# Redesigning a nanobody against a Lachnospiraceae recombinase family protein

The target is a recombinase family protein from Lachnospiraceae, possibly a single domain of it: MQIYGYHRTSTKEQHLDRGIQEIERYCNEHEMALTNIFTDQETGKNFNRPRYTVLVEDVLRPGDILIVTELDRLGRNKYDTMQQIQRIKNMGVRLMVLELPTTLMDLSVMDNAMANYIKTNAFKKKE

The starting binder is a nanobody of 113 residues: DVQLVESGGGLVQPGGSLRLSCAASESLSRLGLLAWYRQGPGEQRELVAVIYNGGGARYADSVKGRFTISRDNAKNMVYLLMSNLRPEDTAVYYCNRKDAEPWGQGTQVTVSS

The site spans a helical stretch of the target, including Glu24 and Asn28, the loop from Glu31 to Thr35, and the strand that follows. The binder starts with its CDR2 loop against the target's loop and strand, while its Tyr52, Arg58 and Lys98 converge on target Glu24.

Residues are numbered sequentially along each chain, not by an antibody scheme, and belong to the binder unless marked as the target's. All structures and outcomes here are computed predictions, plausible but untested by experiment.

## Trial 1: Ala100 to Arg

Swapping Ala100 to Arg in CDR3 improves predicted binding. Alanine has no lasting contact with the target, whereas arginine lies against target Asn28, hydrogen bonds to its side chain and backbone, and forms a salt bridge with target Glu31. Nearby Arg97 also engages both residues, although Leu33 loses contact with target Leu34. A long, positive side chain appears to suit this polar, acidic patch. The variant becomes the current lead.

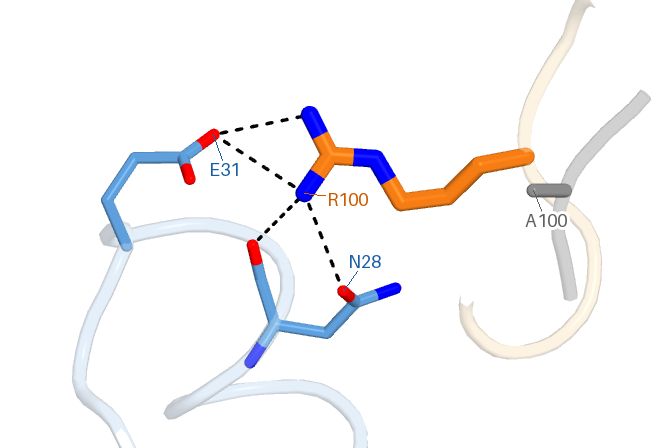
Ala100 to Arg beside target Asn28 and Glu31, with the old side chain gray, the new one orange and target residues blue. These views use one predicted model apiece and draw its polar contacts as dashes; the discussion ignores those that don't recur across predictions.

## Trial 2: Val50 to Asp and Tyr52 to Lys

With Val50 to Asp and Tyr52 to Lys, both in CDR2, the design ranks far lower, and it has no reliable predicted placement. In the current lead, Val50 only grazes target Glu24, but Tyr52 hydrogen bonds to it and fits against target Leu34, Asn36 and Ile37. Losing that ring is a likely cost, and an aspartate near the glutamate may add repulsion.

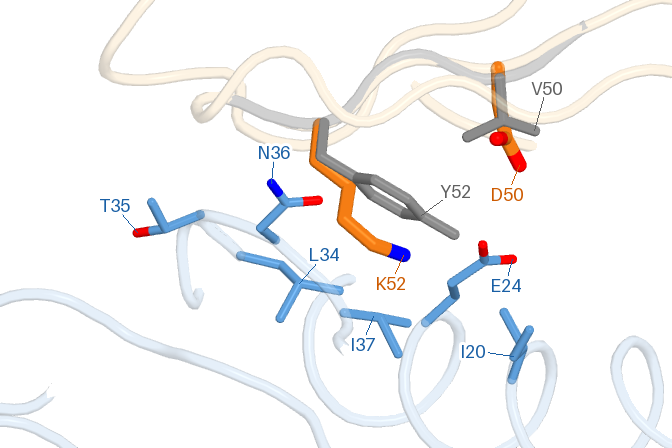
Tyr52 to Lys and Val50 to Asp, overlaid on the earlier pose near target Glu24, Leu34 and Ile37.

## Trial 3: Gly32 to Leu and Arg100 to Tyr

Predicted binding is reduced when Gly32 to Leu in CDR1 accompanies Arg100 to Tyr. Position 32 merely trades faint contact with target Ala33 and Leu34 for faint contact with target Asn28. Tyr100 finds no steady partner, and the bonds from both Arg100 and Arg97 to target Asn28 and Glu31 disappear, which probably explains the decline.

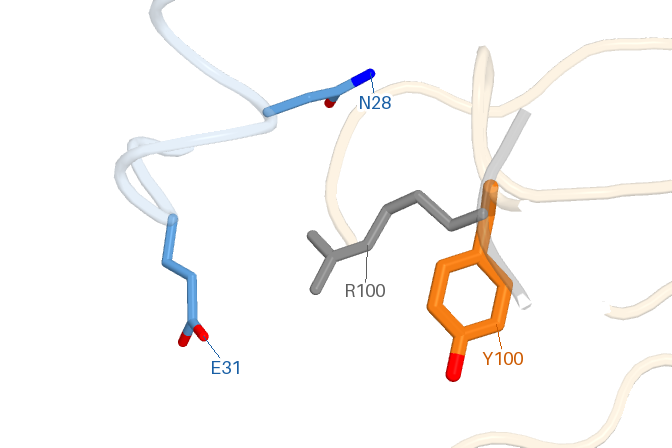
Arg100 to Tyr, with target Asn28 and Glu31.

## Trial 4: Lys98 to Phe and Arg100 to Tyr

Together, the CDR3 swaps Lys98 to Phe and Arg100 to Tyr are predicted to destabilize the complex. Phe98 rests against target Gln21 and Glu24, but gives up the lysine's salt bridge to that glutamate and a backbone hydrogen bond to target Asn28. Tyr100 only brushes the same asparagine, and the salt bridges to target Glu31 are lost again. Aromatic contact seems a poor substitute for charge pairing here.

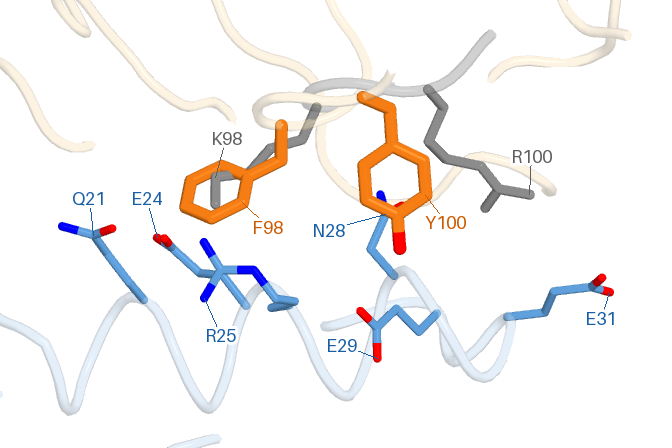
Lys98 to Phe and Arg100 to Tyr, facing target Gln21, Glu24, Asn28 and Glu31.

## Trial 5: Gly32 to Asn and Gly56 to Arg

Combining Gly32 to Asn with Gly56 to Arg in CDR2 greatly reduces predicted binding. In the current lead, Gly32 lightly touches target Ala33 and Leu34, and Gly56 skims target Asn36. The variant cannot be placed with confidence, so its contacts offer no explanation. Glycine permits close approaches and unusual backbone angles, and either swap could remove that freedom.

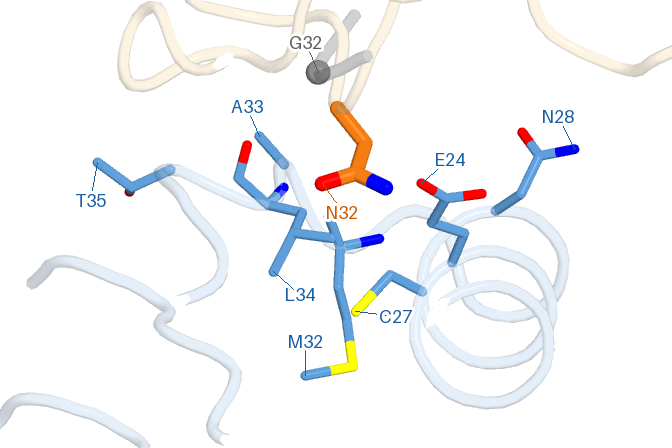
Gly32 to Asn, superimposed on the earlier pose near target Asn28, Ala33 and Leu34.

## Trial 6: Gly32 to Asp and Gly55 to Lys

The variant carrying Gly32 to Asp and Gly55 to Lys ranks far lower. No dependable arrangement of the complex emerges. Gly55, in CDR2, sits just within reach of target Thr35, where lysine might disturb the loop's shape. Aspartate may also be ill suited beside nonpolar target Ala33 and Leu34, but the trial cannot separate these effects.

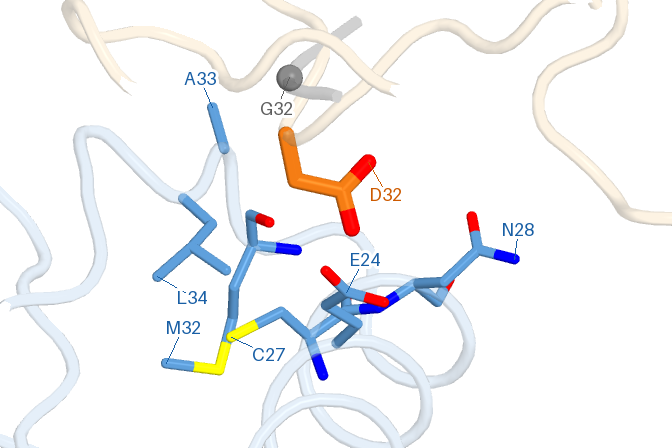
Gly32 to Asp, laid onto the earlier pose beside target Met32, Ala33 and Leu34.

## Trial 7: Ser29 to Trp and Gly56 to Glu

Ser29 to Trp in CDR1, paired with Gly56 to Glu, is predicted to destabilize the complex strongly. Tryptophan, like serine, hardly reaches target Ala33. Glu56 settles against target Asn36 with a backbone hydrogen bond, and Tyr59 gains a backbone hydrogen bond to target His15. These gains do not explain the result, although Asp61 now presses against target Glu13, a potentially repulsive pairing. The current lead still carries only Arg100 as a change.

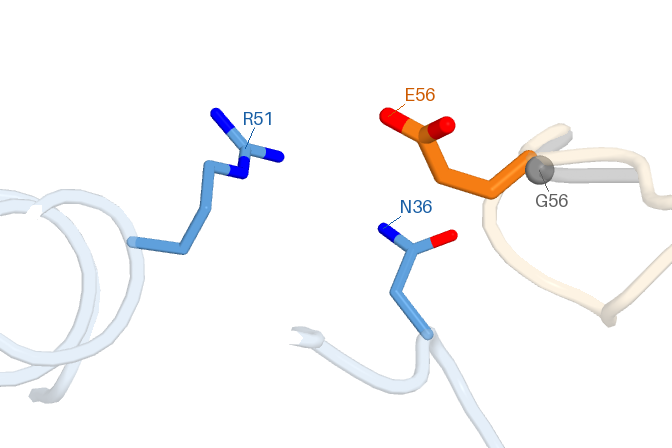
Gly56 to Glu, with target Asn36 and Arg51.

## Trial 8: Gly32 to Phe and Asp99 to Tyr

Predicted binding is improved by Gly32 to Phe together with Asp99 to Tyr in CDR3. Phe32 covers target Glu31, Met32 and Ala33, along a loop that glycine scarcely reached. Where Asp99 had no stable partner, Tyr99 lies along target Glu24, Arg25 and Asn28 and hydrogen bonds to the glutamate.

The surroundings adjust: Leu33 meets target Asn28, Leu47 meets target His15, and Arg58 exchanges its salt bridge with target Glu24 for a hydrogen bond to target Gln14. Arg97 and Lys98 lose their backbone bonds to target Asn28. Both rings plausibly help by covering unused surface, though neither is tested alone. Both join the current lead.

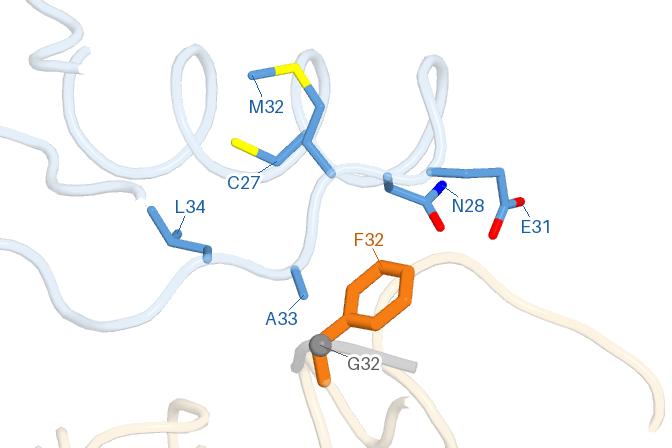
Gly32 to Phe, with target Cys27, Asn28 and Glu31 through Leu34.

## Trial 9: Gly54 to Ala and Tyr99 to Gly

Swapping Gly54 to Ala in CDR2 and Tyr99 to Gly sharply reduces predicted binding, leaving the binder's position uncertain. Glycine at 99 cannot replace the ring's contact with the target helix. Gly54 makes a backbone-to-backbone hydrogen bond with target Thr35, which even an added methyl group might disturb. Either swap could be responsible.

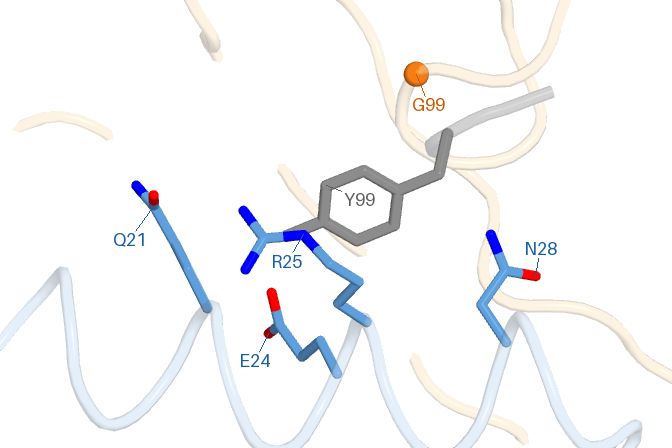
Tyr99 to Gly, opposite target Glu24, Arg25 and Asn28.

## Trial 10: Tyr52 to Lys and Tyr99 to Val

This trial makes the swaps Tyr52 to Lys and Tyr99 to Val, and the design ranks far lower. Both tyrosines that hydrogen bond to target Glu24 are gone, and no convincing binding geometry remains. Lysine could in principle pair with the glutamate, but neither it nor valine supplies a broad, flat surface, which may be what these positions need.

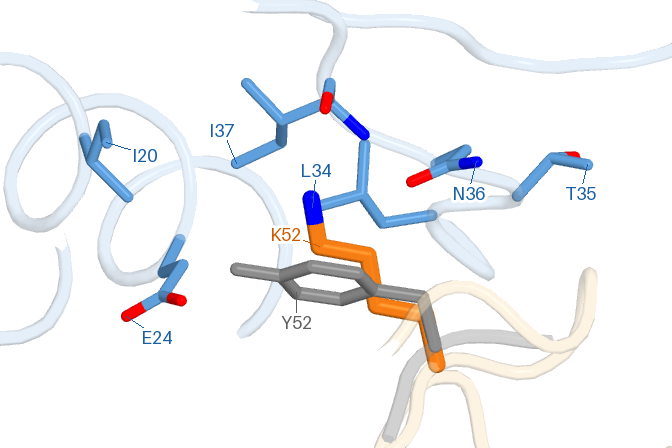
Tyr52 to Lys, overlaid on the earlier pose among target Glu24, Leu34, Asn36 and Ile37.

## Trial 11: Arg30 to Phe

On its own, Arg30 to Phe in CDR1 reduces predicted binding. Neither residue touches the target consistently, so contacts do not account for the change. An effect on loop shape or on longer-range electrostatic attraction is possible. The current lead keeps Arg30.

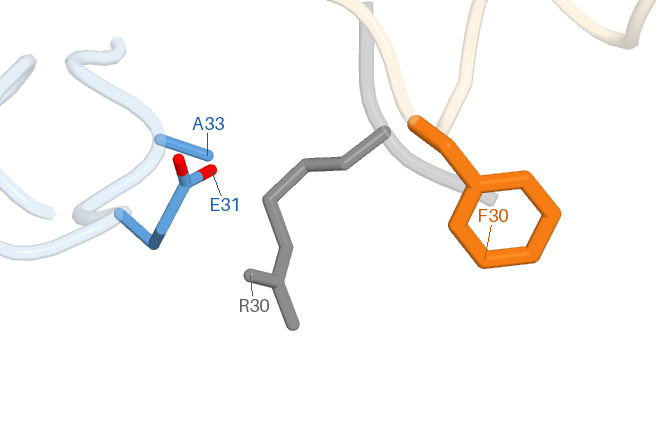
Arg30 to Phe, with target Glu31 and Ala33.

## Trial 12: Leu28 to Ile and Asn53 to Arg

Leu28 to Ile in CDR1 and Asn53 to Arg in CDR2 are together predicted to stabilize the complex. Position 28 stays out of steady contact. Arg53 preserves the asparagine's backbone pairing with target Leu34 and adds hydrogen bonds to target Gln2, Thr35 and the backbone of Ala33. Phe32 also reaches target Cys27, while Leu33 leaves target Asn28. Arginine's reach and hydrogen bond donors are the likelier cause, though Ile28 may contribute indirectly. Both swaps are carried forward.

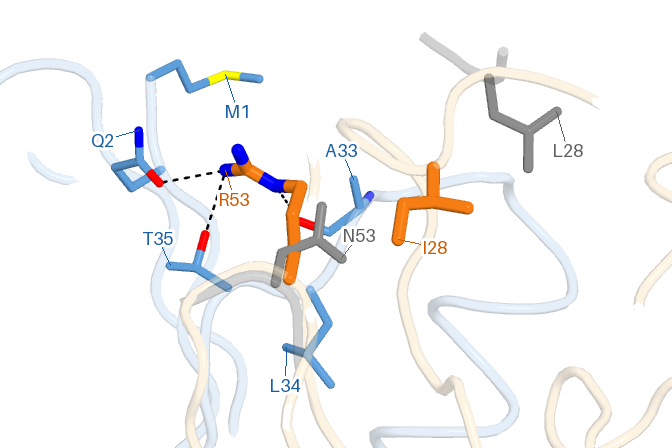
Asn53 to Arg and Leu28 to Ile, with target Gln2, Ala33, Leu34 and Thr35.

## Trial 13: Tyr52 to Leu

The single swap Tyr52 to Leu ranks far below the current lead, with no trustworthy placement on the target. Leucine is hydrophobic, but lacks both the hydroxyl that bonds to target Glu24 and the ring that spans target Leu34, Asn36 and Ile37. This trial isolates the importance of Tyr52, without showing which feature matters more.

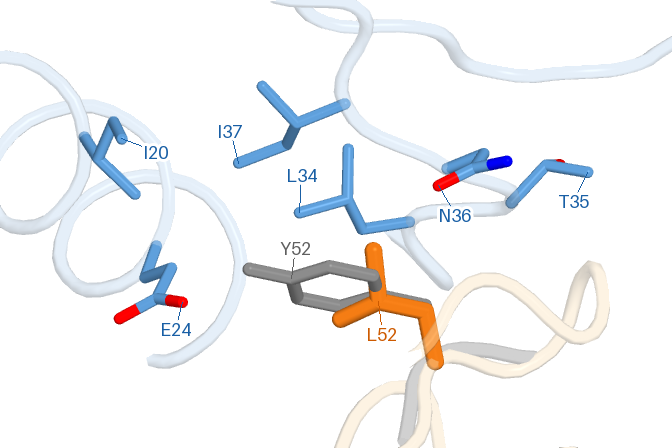
Tyr52 to Leu, superimposed on the earlier pose near target Glu24, Leu34, Asn36 and Ile37.

## Trial 14: Arg97 to Tyr and Tyr99 to Trp

Predicted binding is greatly reduced with Arg97 to Tyr and Tyr99 to Trp in CDR3. The modelled complex is too uncertain to show new contacts. Arg97 only grazes target Glu31 in the current lead, but its charge may still help. Tryptophan is bulkier than Tyr99 and lacks its hydroxyl, so it may fit poorly beside target Glu24.

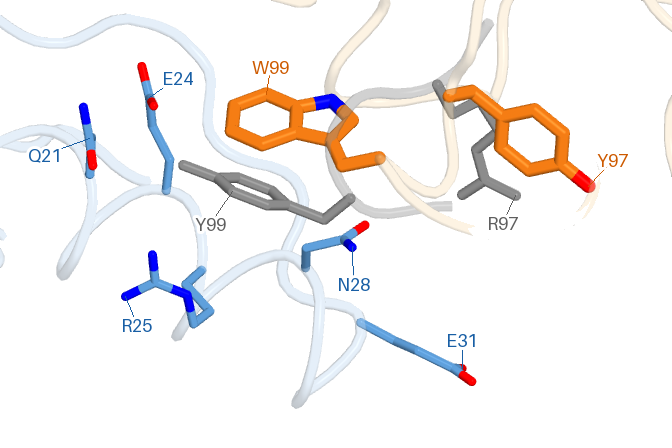
Tyr99 to Trp and Arg97 to Tyr, with target Glu24, Arg25, Asn28 and Glu31.

## Trial 15: Arg53 to Asn and Arg100 to Ala

Arg53 to Asn and Arg100 to Ala restore two starting residues, and the design ranks lower. Asn53 makes only glancing contact with target Leu34 and Thr35, and Ala100 loses the links to target Asn28 and Glu31. A new contact between Ala60 and target His15 apparently does not compensate. The result supports the arginines' joint value.

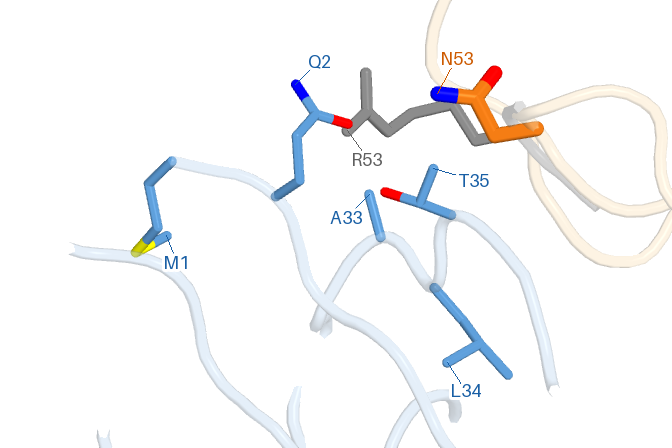
Arg53 to Asn, beside target Gln2, Ala33, Leu34 and Thr35.

## Trial 16: Arg53 to Phe

Swapping Arg53 to Phe is predicted to destabilize the complex severely. Phenylalanine retains the backbone bond to target Leu34 and leans on target Ala33, but loses all the arginine's side-chain hydrogen bonds. Because the asparagine variant in the previous trial suffers less, the ring itself may be a liability beside polar target Gln2 and Thr35.

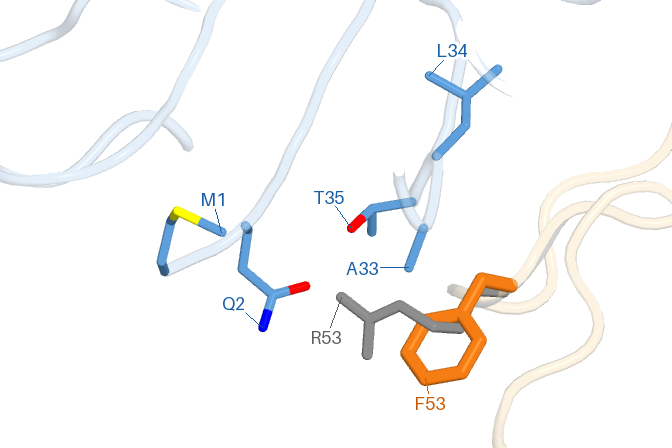
Arg53 to Phe, near target Gln2, Ala33, Leu34 and Thr35.

## The final design

The best design overall is the one from trial 12: DVQLVESGGGLVQPGGSLRLSCAASESISRLFLLAWYRQGPGEQRELVAVIYRGGGARYADSVKGRFTISRDNAKNMVYLLMSNLRPEDTAVYYCNRKYREPWGQGTQVTVSS

It carries Leu28 to Ile, Gly32 to Phe, Asn53 to Arg, Asp99 to Tyr and Ala100 to Arg. It ranks far higher than the start, and its interface is predicted with confidence.

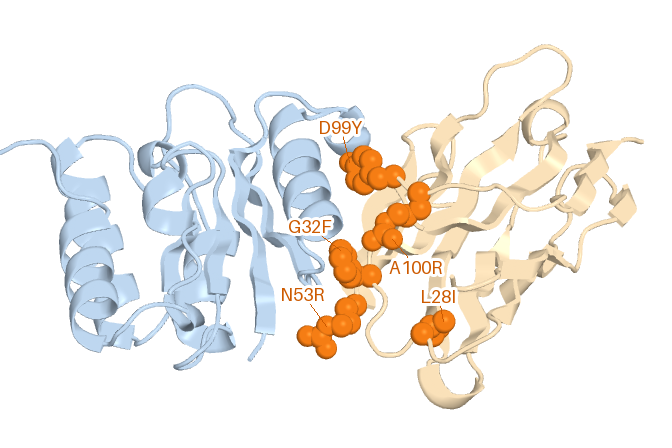
The whole final complex, with the target pale blue, the binder pale orange and side chains that differ from the start as orange spheres.

## What this target wants from a binder

The predictions favor surrounding target Glu24 with Tyr52, Tyr99 and Lys98, which combine flat rings, hydrogen bond donors and a positive charge. They also favor arginine at 53, bonding to target Gln2, Ala33 and Thr35, and at 100, engaging target Asn28 and Glu31. Phenylalanine at 32 covers the end of the target helix and the adjoining loop, while the backbone at 53 and 54 pairs with target Leu34 and Thr35. The evidence is firmest for Tyr52, Arg53 and Arg100, each tested by a single swap.

The predictions disfavor replacing Tyr52 or putting phenylalanine at 30 or 53. Less directly, paired swaps argue against replacing Tyr99, exchanging CDR3's positive residues for aromatics, placing asparagine or aspartate at 32, and adding side chains to the glycines at 54 to 56. Aromatic rings appear most useful where they cover new surface without displacing a side chain that already bonds to the target.